Interviewer: What is the target, and where is the site?

Designer: It is an SCP2 domain-containing protein from Adineta ricciae. The site is a mostly helical surface mixing charged, polar and nonpolar residues.

Interviewer: The binder is a nanobody, and these are the sequences.

Target: MPQEDLKAQVAFAEINKRAQAQPTLVKKVGAVIVFDITKGGNVQQSWTVDGKQGTIYEGKPKEGATAQVTITVDDDDFIQLATGQANAPALFAKGKLKVKGNVMLAQKLSTLFKEQSKL

Starting binder: QVQLQESGGGLVQAGGSLRLSCAVSGISNVHAVEYWYRQAPGKQRELVAIIANADFKLYADSAKGRFTISRDNTKNTVYLQMDNLKPEDTAVYYCNARRGDRHYWGQGTQVTVSS

Predicted complex (target, then binder):
Amino acid sequence: MPQEDLKAQVAFAEINKRAQAQPTLVKKVGAVIVFDITKGGNVQQSWTVDGKQGTIYEGKPKEGATAQVTITVDDDDFIQLATGQANAPALFAKGKLKVKGNVMLAQKLSTLFKEQSKL
Amino acid sequence: QVQLQESGGGLVQAGGSLRLSCAVSGISNVHAVEYWYRQAPGKQRELVAIIANADFKLYADSAKGRFTISRDNTKNTVYLQMDNLKPEDTAVYYCNARRGDRHYWGQGTQVTVSS
Repeated sequence: MPQEDLKAQVAFAEINKRAQAQPTLVKKVGAVIVFDITKGGNVQQSWTVDGKQGTIYEGKPKEGATAQVTITVDDDDFIQLATGQANAPALFAKGKLKVKGNVMLAQKLSTLFKEQSKL
Repeated sequence: QVQLQESGGGLVQAGGSLRLSCAVSGISNVHAVEYWYRQAPGKQRELVAIIANADFKLYADSAKGRFTISRDNTKNTVYLQMDNLKPEDTAVYYCNARRGDRHYWGQGTQVTVSS
């Protein structure tokens, strides 16, 4: 079967570029959120959205930061979520998005994704 | 039965342009996301561009500023306009359409960029 790069990698690169142009975008999230991106149920790569420091980067939280929410989602479902083609409650209800930690803080994702979809 | 057919590939000199098309048939206009990928000999297939809805587009770094993805919903066709082509753009280009949990792939179209 053909090997594919993660689509989430392209999406996070774009979100990060927008965050650098608008430094408060990530800080509006206000929480440290980890995305574990899967293919076939296996985590392929993690991204950290550090809403306290205002940074986004590949991997788990840097020393001194602790994930308040960890979201596990398939690469394709992440693209649909990030592009507004799906919503987090619906994916969660279908078992396609798993949330560990403070579920109420996960609602802050809409801030990040709404700015991404404004183009 | 769903079919994706790429076209528009060929041989082009460096600096030139090509427009790829991906005609989607056998399904209604219900898909939310389409992708272009490419695969050069001996390399892994890599994502080039994503289009979701009419206004949302993402590009890999290798494609930014040179490639433009678009969609004509009346023709159920996705396009990739490739400008300022370089020899390293030589690859088989594939389109992919997602419907629900299913992905559909075309057979690919060869793009060859000579120096």

Designer: Numbering is sequential along each chain, with no antibody scheme. Every structure and binding effect here is predicted, not measured. The starting binder has no dependable placement on the target. Each variant is compared with the baseline, the best design so far.

Interviewer: Is L58F, in the binder's CDR2 loop, likely to make it stickier?

Designer: No, it is predicted to be less sticky. Neither version docks reliably, so contacts cannot say why.

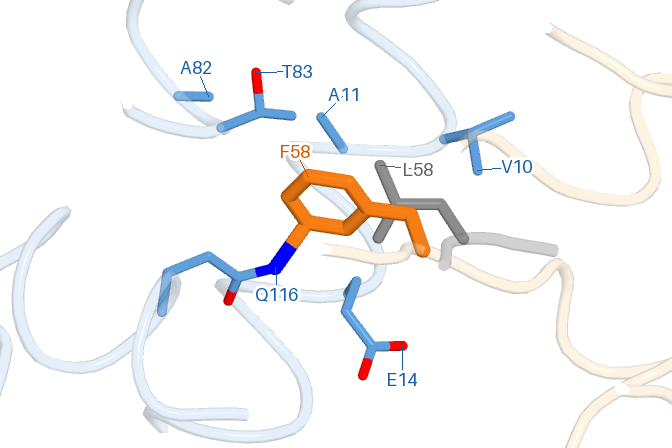
L58F, with the old side chain in gray, the new in orange, and target residues including A11, E14 and T83 in blue. Throughout, dashed lines are the polar contacts of just the one model drawn; the text follows the consensus of the predictions, so the two can differ.

Interviewer: How does V33Y, in CDR1, alter the interaction?

Designer: The predicted interaction is diminished. Tyrosine may be too bulky, though no trustworthy pose supports that guess.

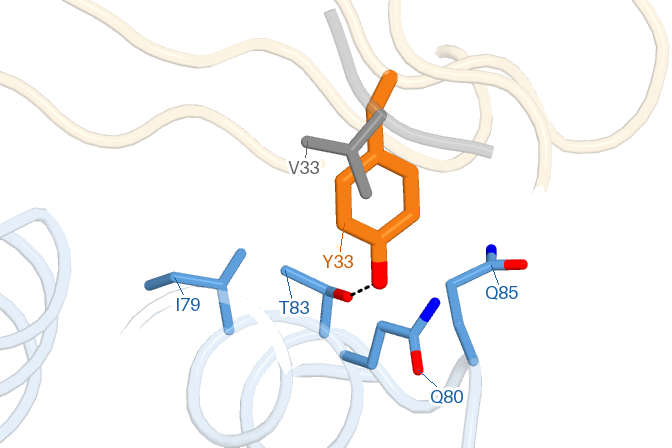
V33Y with target I79, Q80, T83 and Q85.

Interviewer: Would Y35L, also in CDR1, hurt the binder's grip?

Designer: Yes, binding is expected to weaken. An aromatic ring and its hydroxyl are gone, but their partners are uncertain.

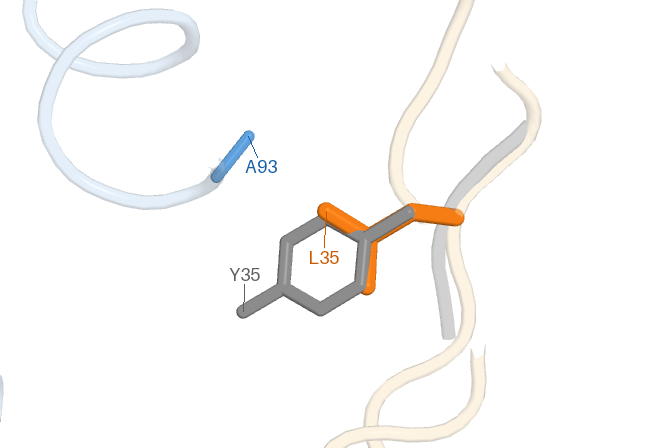
Y35L with target A93, the old binder laid onto the new pose.

Interviewer: Is A52I, in CDR2, likely to add stickiness?

Designer: No, the model makes it less sticky. The placement remains unsettled, but a larger side chain may not fit here.

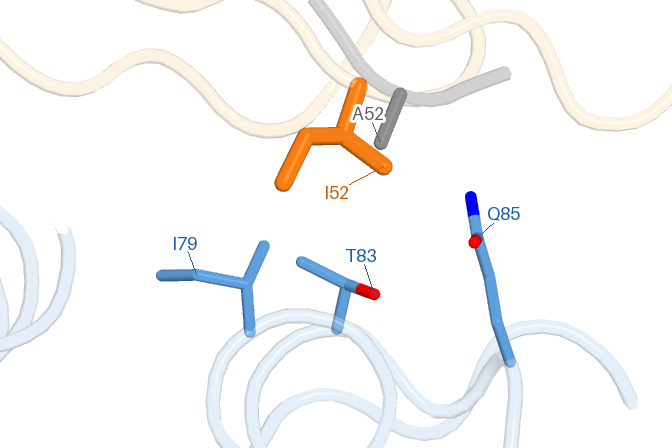
A52I with target I79, T83 and Q85.

Interviewer: What does F56R, in CDR2, do to the interaction?

Designer: It diminishes the computed interaction. A flexible, positive side chain replaces a nonpolar ring, with no reliable contacts to interpret.

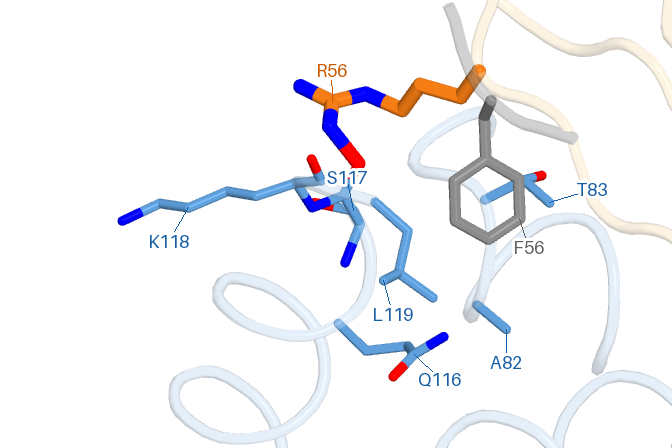
F56R with target A82, T83, Q116 and S117.

Interviewer: Would the Y35F variant loosen the grip?

Designer: Yes, weaker binding is predicted, so the starting design remains the baseline. Both leucine and phenylalanine lack tyrosine's hydroxyl, which hints that it matters, although the docking is too uncertain to show how.

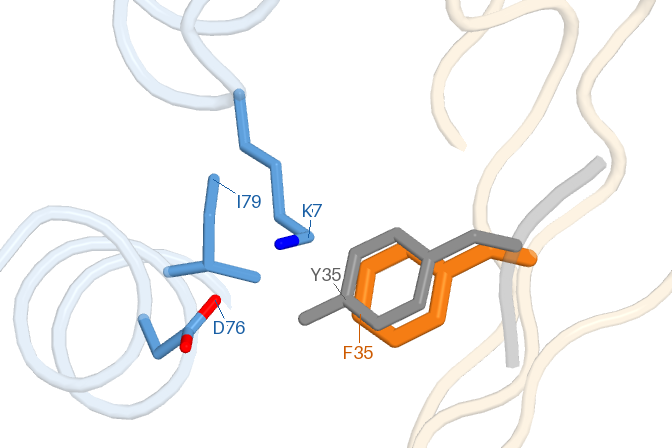
Y35F with target K7, D76 and I79.

Interviewer: Is A54D, in CDR2, likely to make the binder stickier?

Designer: Yes, it is predicted to be stickier, and it becomes the baseline. With alanine the binder had no settled position. Now it has one, with its D54 forming a salt bridge to target K114. Pairing those opposite charges may help orient the loop.

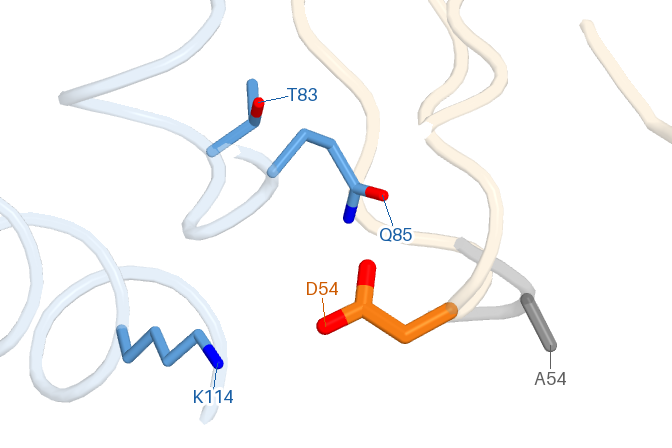
A54D with target T83, Q85 and K114, the old binder laid onto the new pose.

Interviewer: How does adding A52M alter the interaction?

Designer: The modelled interaction is greatly diminished. Binder A52 rests against target T83 and Q85, and with methionine the complex loses its defined arrangement. Together with the isoleucine result, this suggests room for only a small side chain.

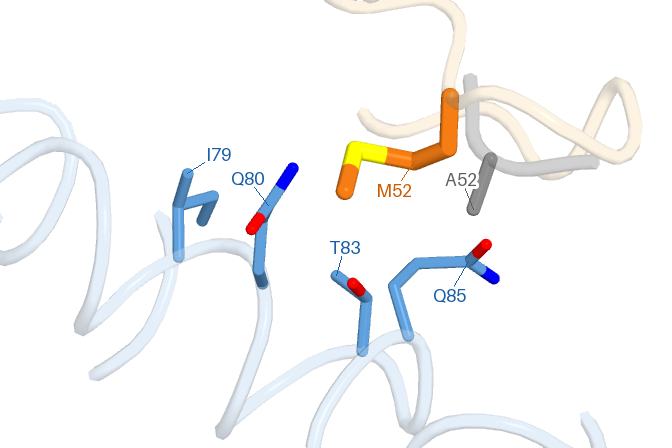
A52M with target I79, Q80, T83 and Q85.

Interviewer: Would R98Q, in CDR3, hurt the grip?

Designer: No, it is expected to improve it, and it joins A54D in the baseline. Arginine hydrogen-bonds to the backbone of target D76, lies against D76 and Q80, and makes a salt bridge with D77. Glutamine keeps only the bond and packing with D76. Elsewhere, binder Y37 loses a hydrogen bond to target K7, and binder I50 loses contact with target I79. These losses don't explain the gain, but the positive charge appears dispensable.

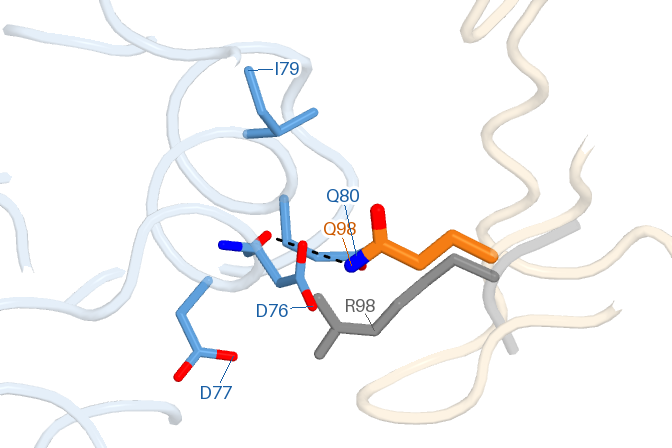
R98Q with target D76, D77, I79 and Q80.

Interviewer: On this baseline, is L58F likely to make the binder stickier?

Designer: Yes, this time it is predicted to be stickier, and it is carried forward. Leucine touches target A11 and E14, while the broader ring also reaches I15, T83 and Q116, plausibly filling the space between them. Binder I50 regains target I79, and the backbone of binder Y59 gains a hydrogen bond to target E14. The same substitution set the starting design back, so its value seems to depend on the changes made since.

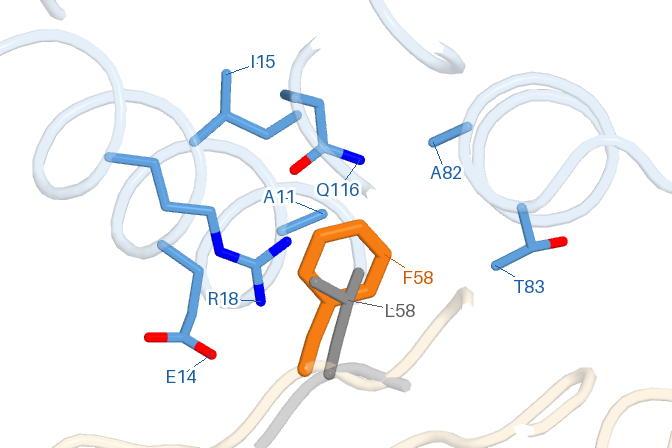
L58F with target A11, E14, I15, T83 and Q116.

Interviewer: State how Q98H alters the interaction.

Designer: The predicted interaction is sharply diminished, so glutamine stays. Histidine still touches target D76 but loses the hydrogen bond to its backbone, and binder H31 loses its bond to the backbone of target Q85. The rigid ring may be unable to put a donor where glutamine does.

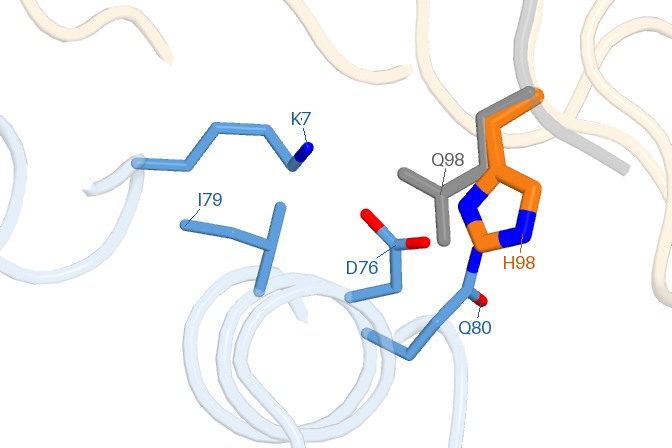
Q98H with target K7, D76, I79 and Q80.

Interviewer: Would F56R hurt the current baseline's grip?

Designer: Yes, binding is expected to weaken greatly. Binder F56 nestles against target A82, T83, K114 and S117, whereas the arginine variant cannot be placed reliably. It probably sacrifices that packing and brings a positive charge near the lysine.

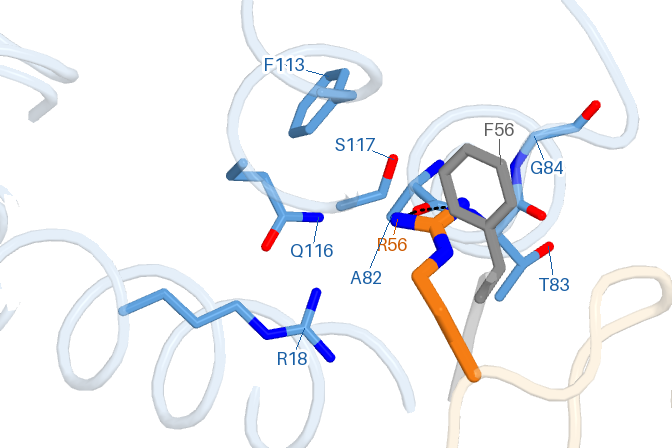
F56R with target R18, A82, T83 and S117.

Interviewer: Is F56T likely to add stickiness?

Designer: No, the model makes it far less sticky. Of the ring's partners, threonine retains only target T83. The salt bridge from binder D54 to target K114, which has lapsed in the baseline, returns without making up the difference. Since a small neutral residue also fares badly, the ring's broad surface is probably what counts.

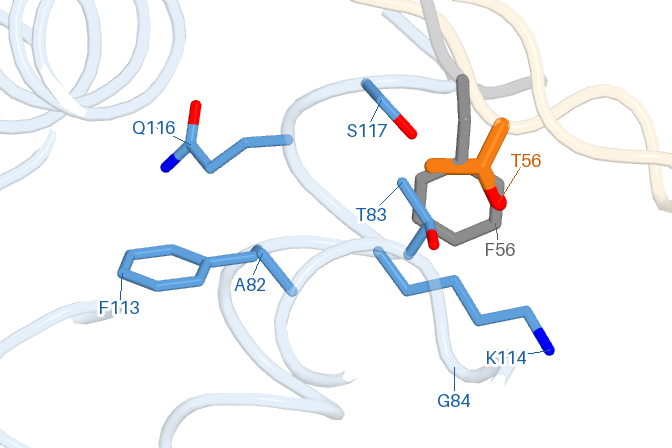
F56T with target A82, T83, K114 and S117.

Interviewer: How does K57Y, in CDR2, change the interaction?

Designer: The computed interaction is diminished, so lysine stays. Either residue hydrogen-bonds to target R18 through its own backbone, leaving the decline unexplained.

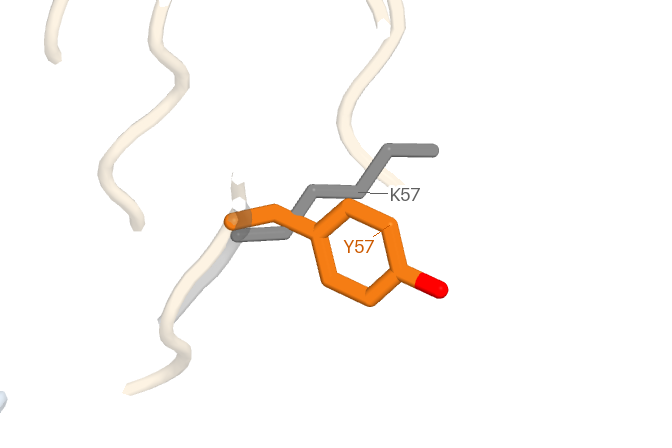
K57Y, with no target residue close enough to be drawn.

Interviewer: Would I50V, in CDR2, hurt the grip?

Designer: Yes, much weaker binding is predicted. Binder I50 meets target I79 in a hydrophobic contact, and with valine no convincing pose remains. Valine is just one carbon smaller, which suggests that this contact needs isoleucine's full reach.

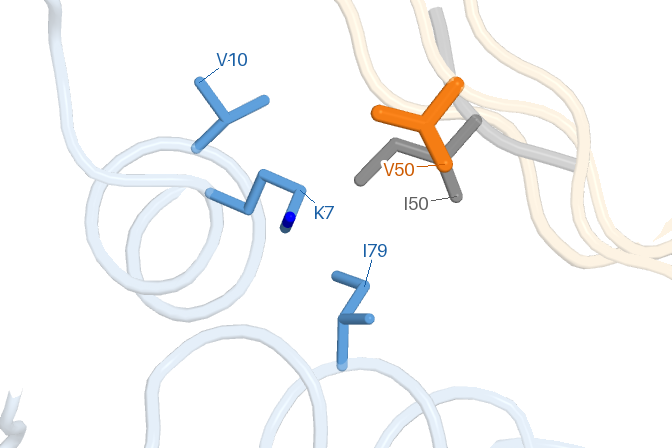
I50V with target K7, V10 and I79.

Interviewer: Is Q98L likely to make the binder stickier?

Designer: No, it is predicted to be far less sticky. Glutamine touches target D76 and bonds to its backbone, while leucine leaves the docking uncertain. Leucine's side chain cannot form that bond, and histidine loses it too, so the bond is probably important.

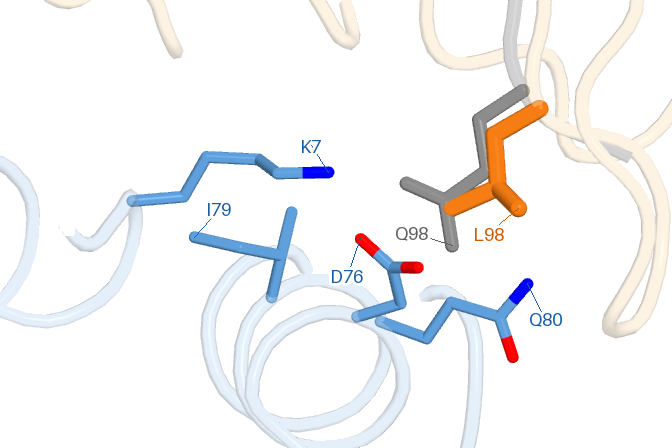
Q98L with target K7, D76, I79 and Q80.

Interviewer: Which design is best overall?

Designer: The one carrying A54D, L58F and R98Q. Its predicted binding is far better than the starting design's, and its interface is modelled with confidence.

Its sequence is: QVQLQESGGGLVQAGGSLRLSCAVSGISNVHAVEYWYRQAPGKQRELVAIIANDDFKFYADSAKGRFTISRDNTKNTVYLQMDNLKPEDTAVYYCNAQRGDRHYWGQGTQVTVSS

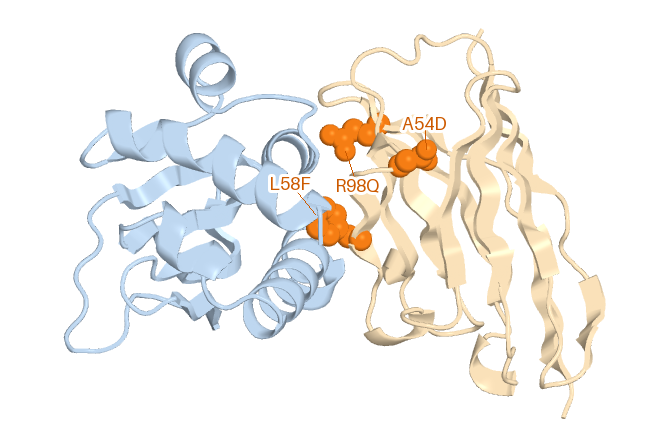
The whole final complex, with the target in pale blue, the binder in pale orange, and the side chains changed by A54D, L58F and R98Q as orange spheres.

Interviewer: What does this target want from a binder?

Designer: The predictions favor a closely packed CDR2. That means aromatic rings at binder 56, against target A82, T83, K114 and S117, and at binder 58, against target A11, E14, I15, T83 and Q116, though F58 helps only with the other substitutions present. They also favor isoleucine at binder 50 to reach target I79, and a small alanine at binder 52 beside target T83 and Q85.

Around that core, they favor polar contacts. Glutamine at binder 98 bonds to the backbone of target D76, a residue that binder H103 also engages. Binder K64 pairs with target E14, and the CDR2 backbone bonds to target E14 and R18. Aspartate is preferred to alanine at binder 54, although its salt bridge is absent from the final model.

The predictions argue against enlarging binder 52, shortening 50, removing the ring at 56, putting tyrosine at 57 or giving up the hydrogen bond at 98. With less structural support, they also favor keeping binder V33 and Y35.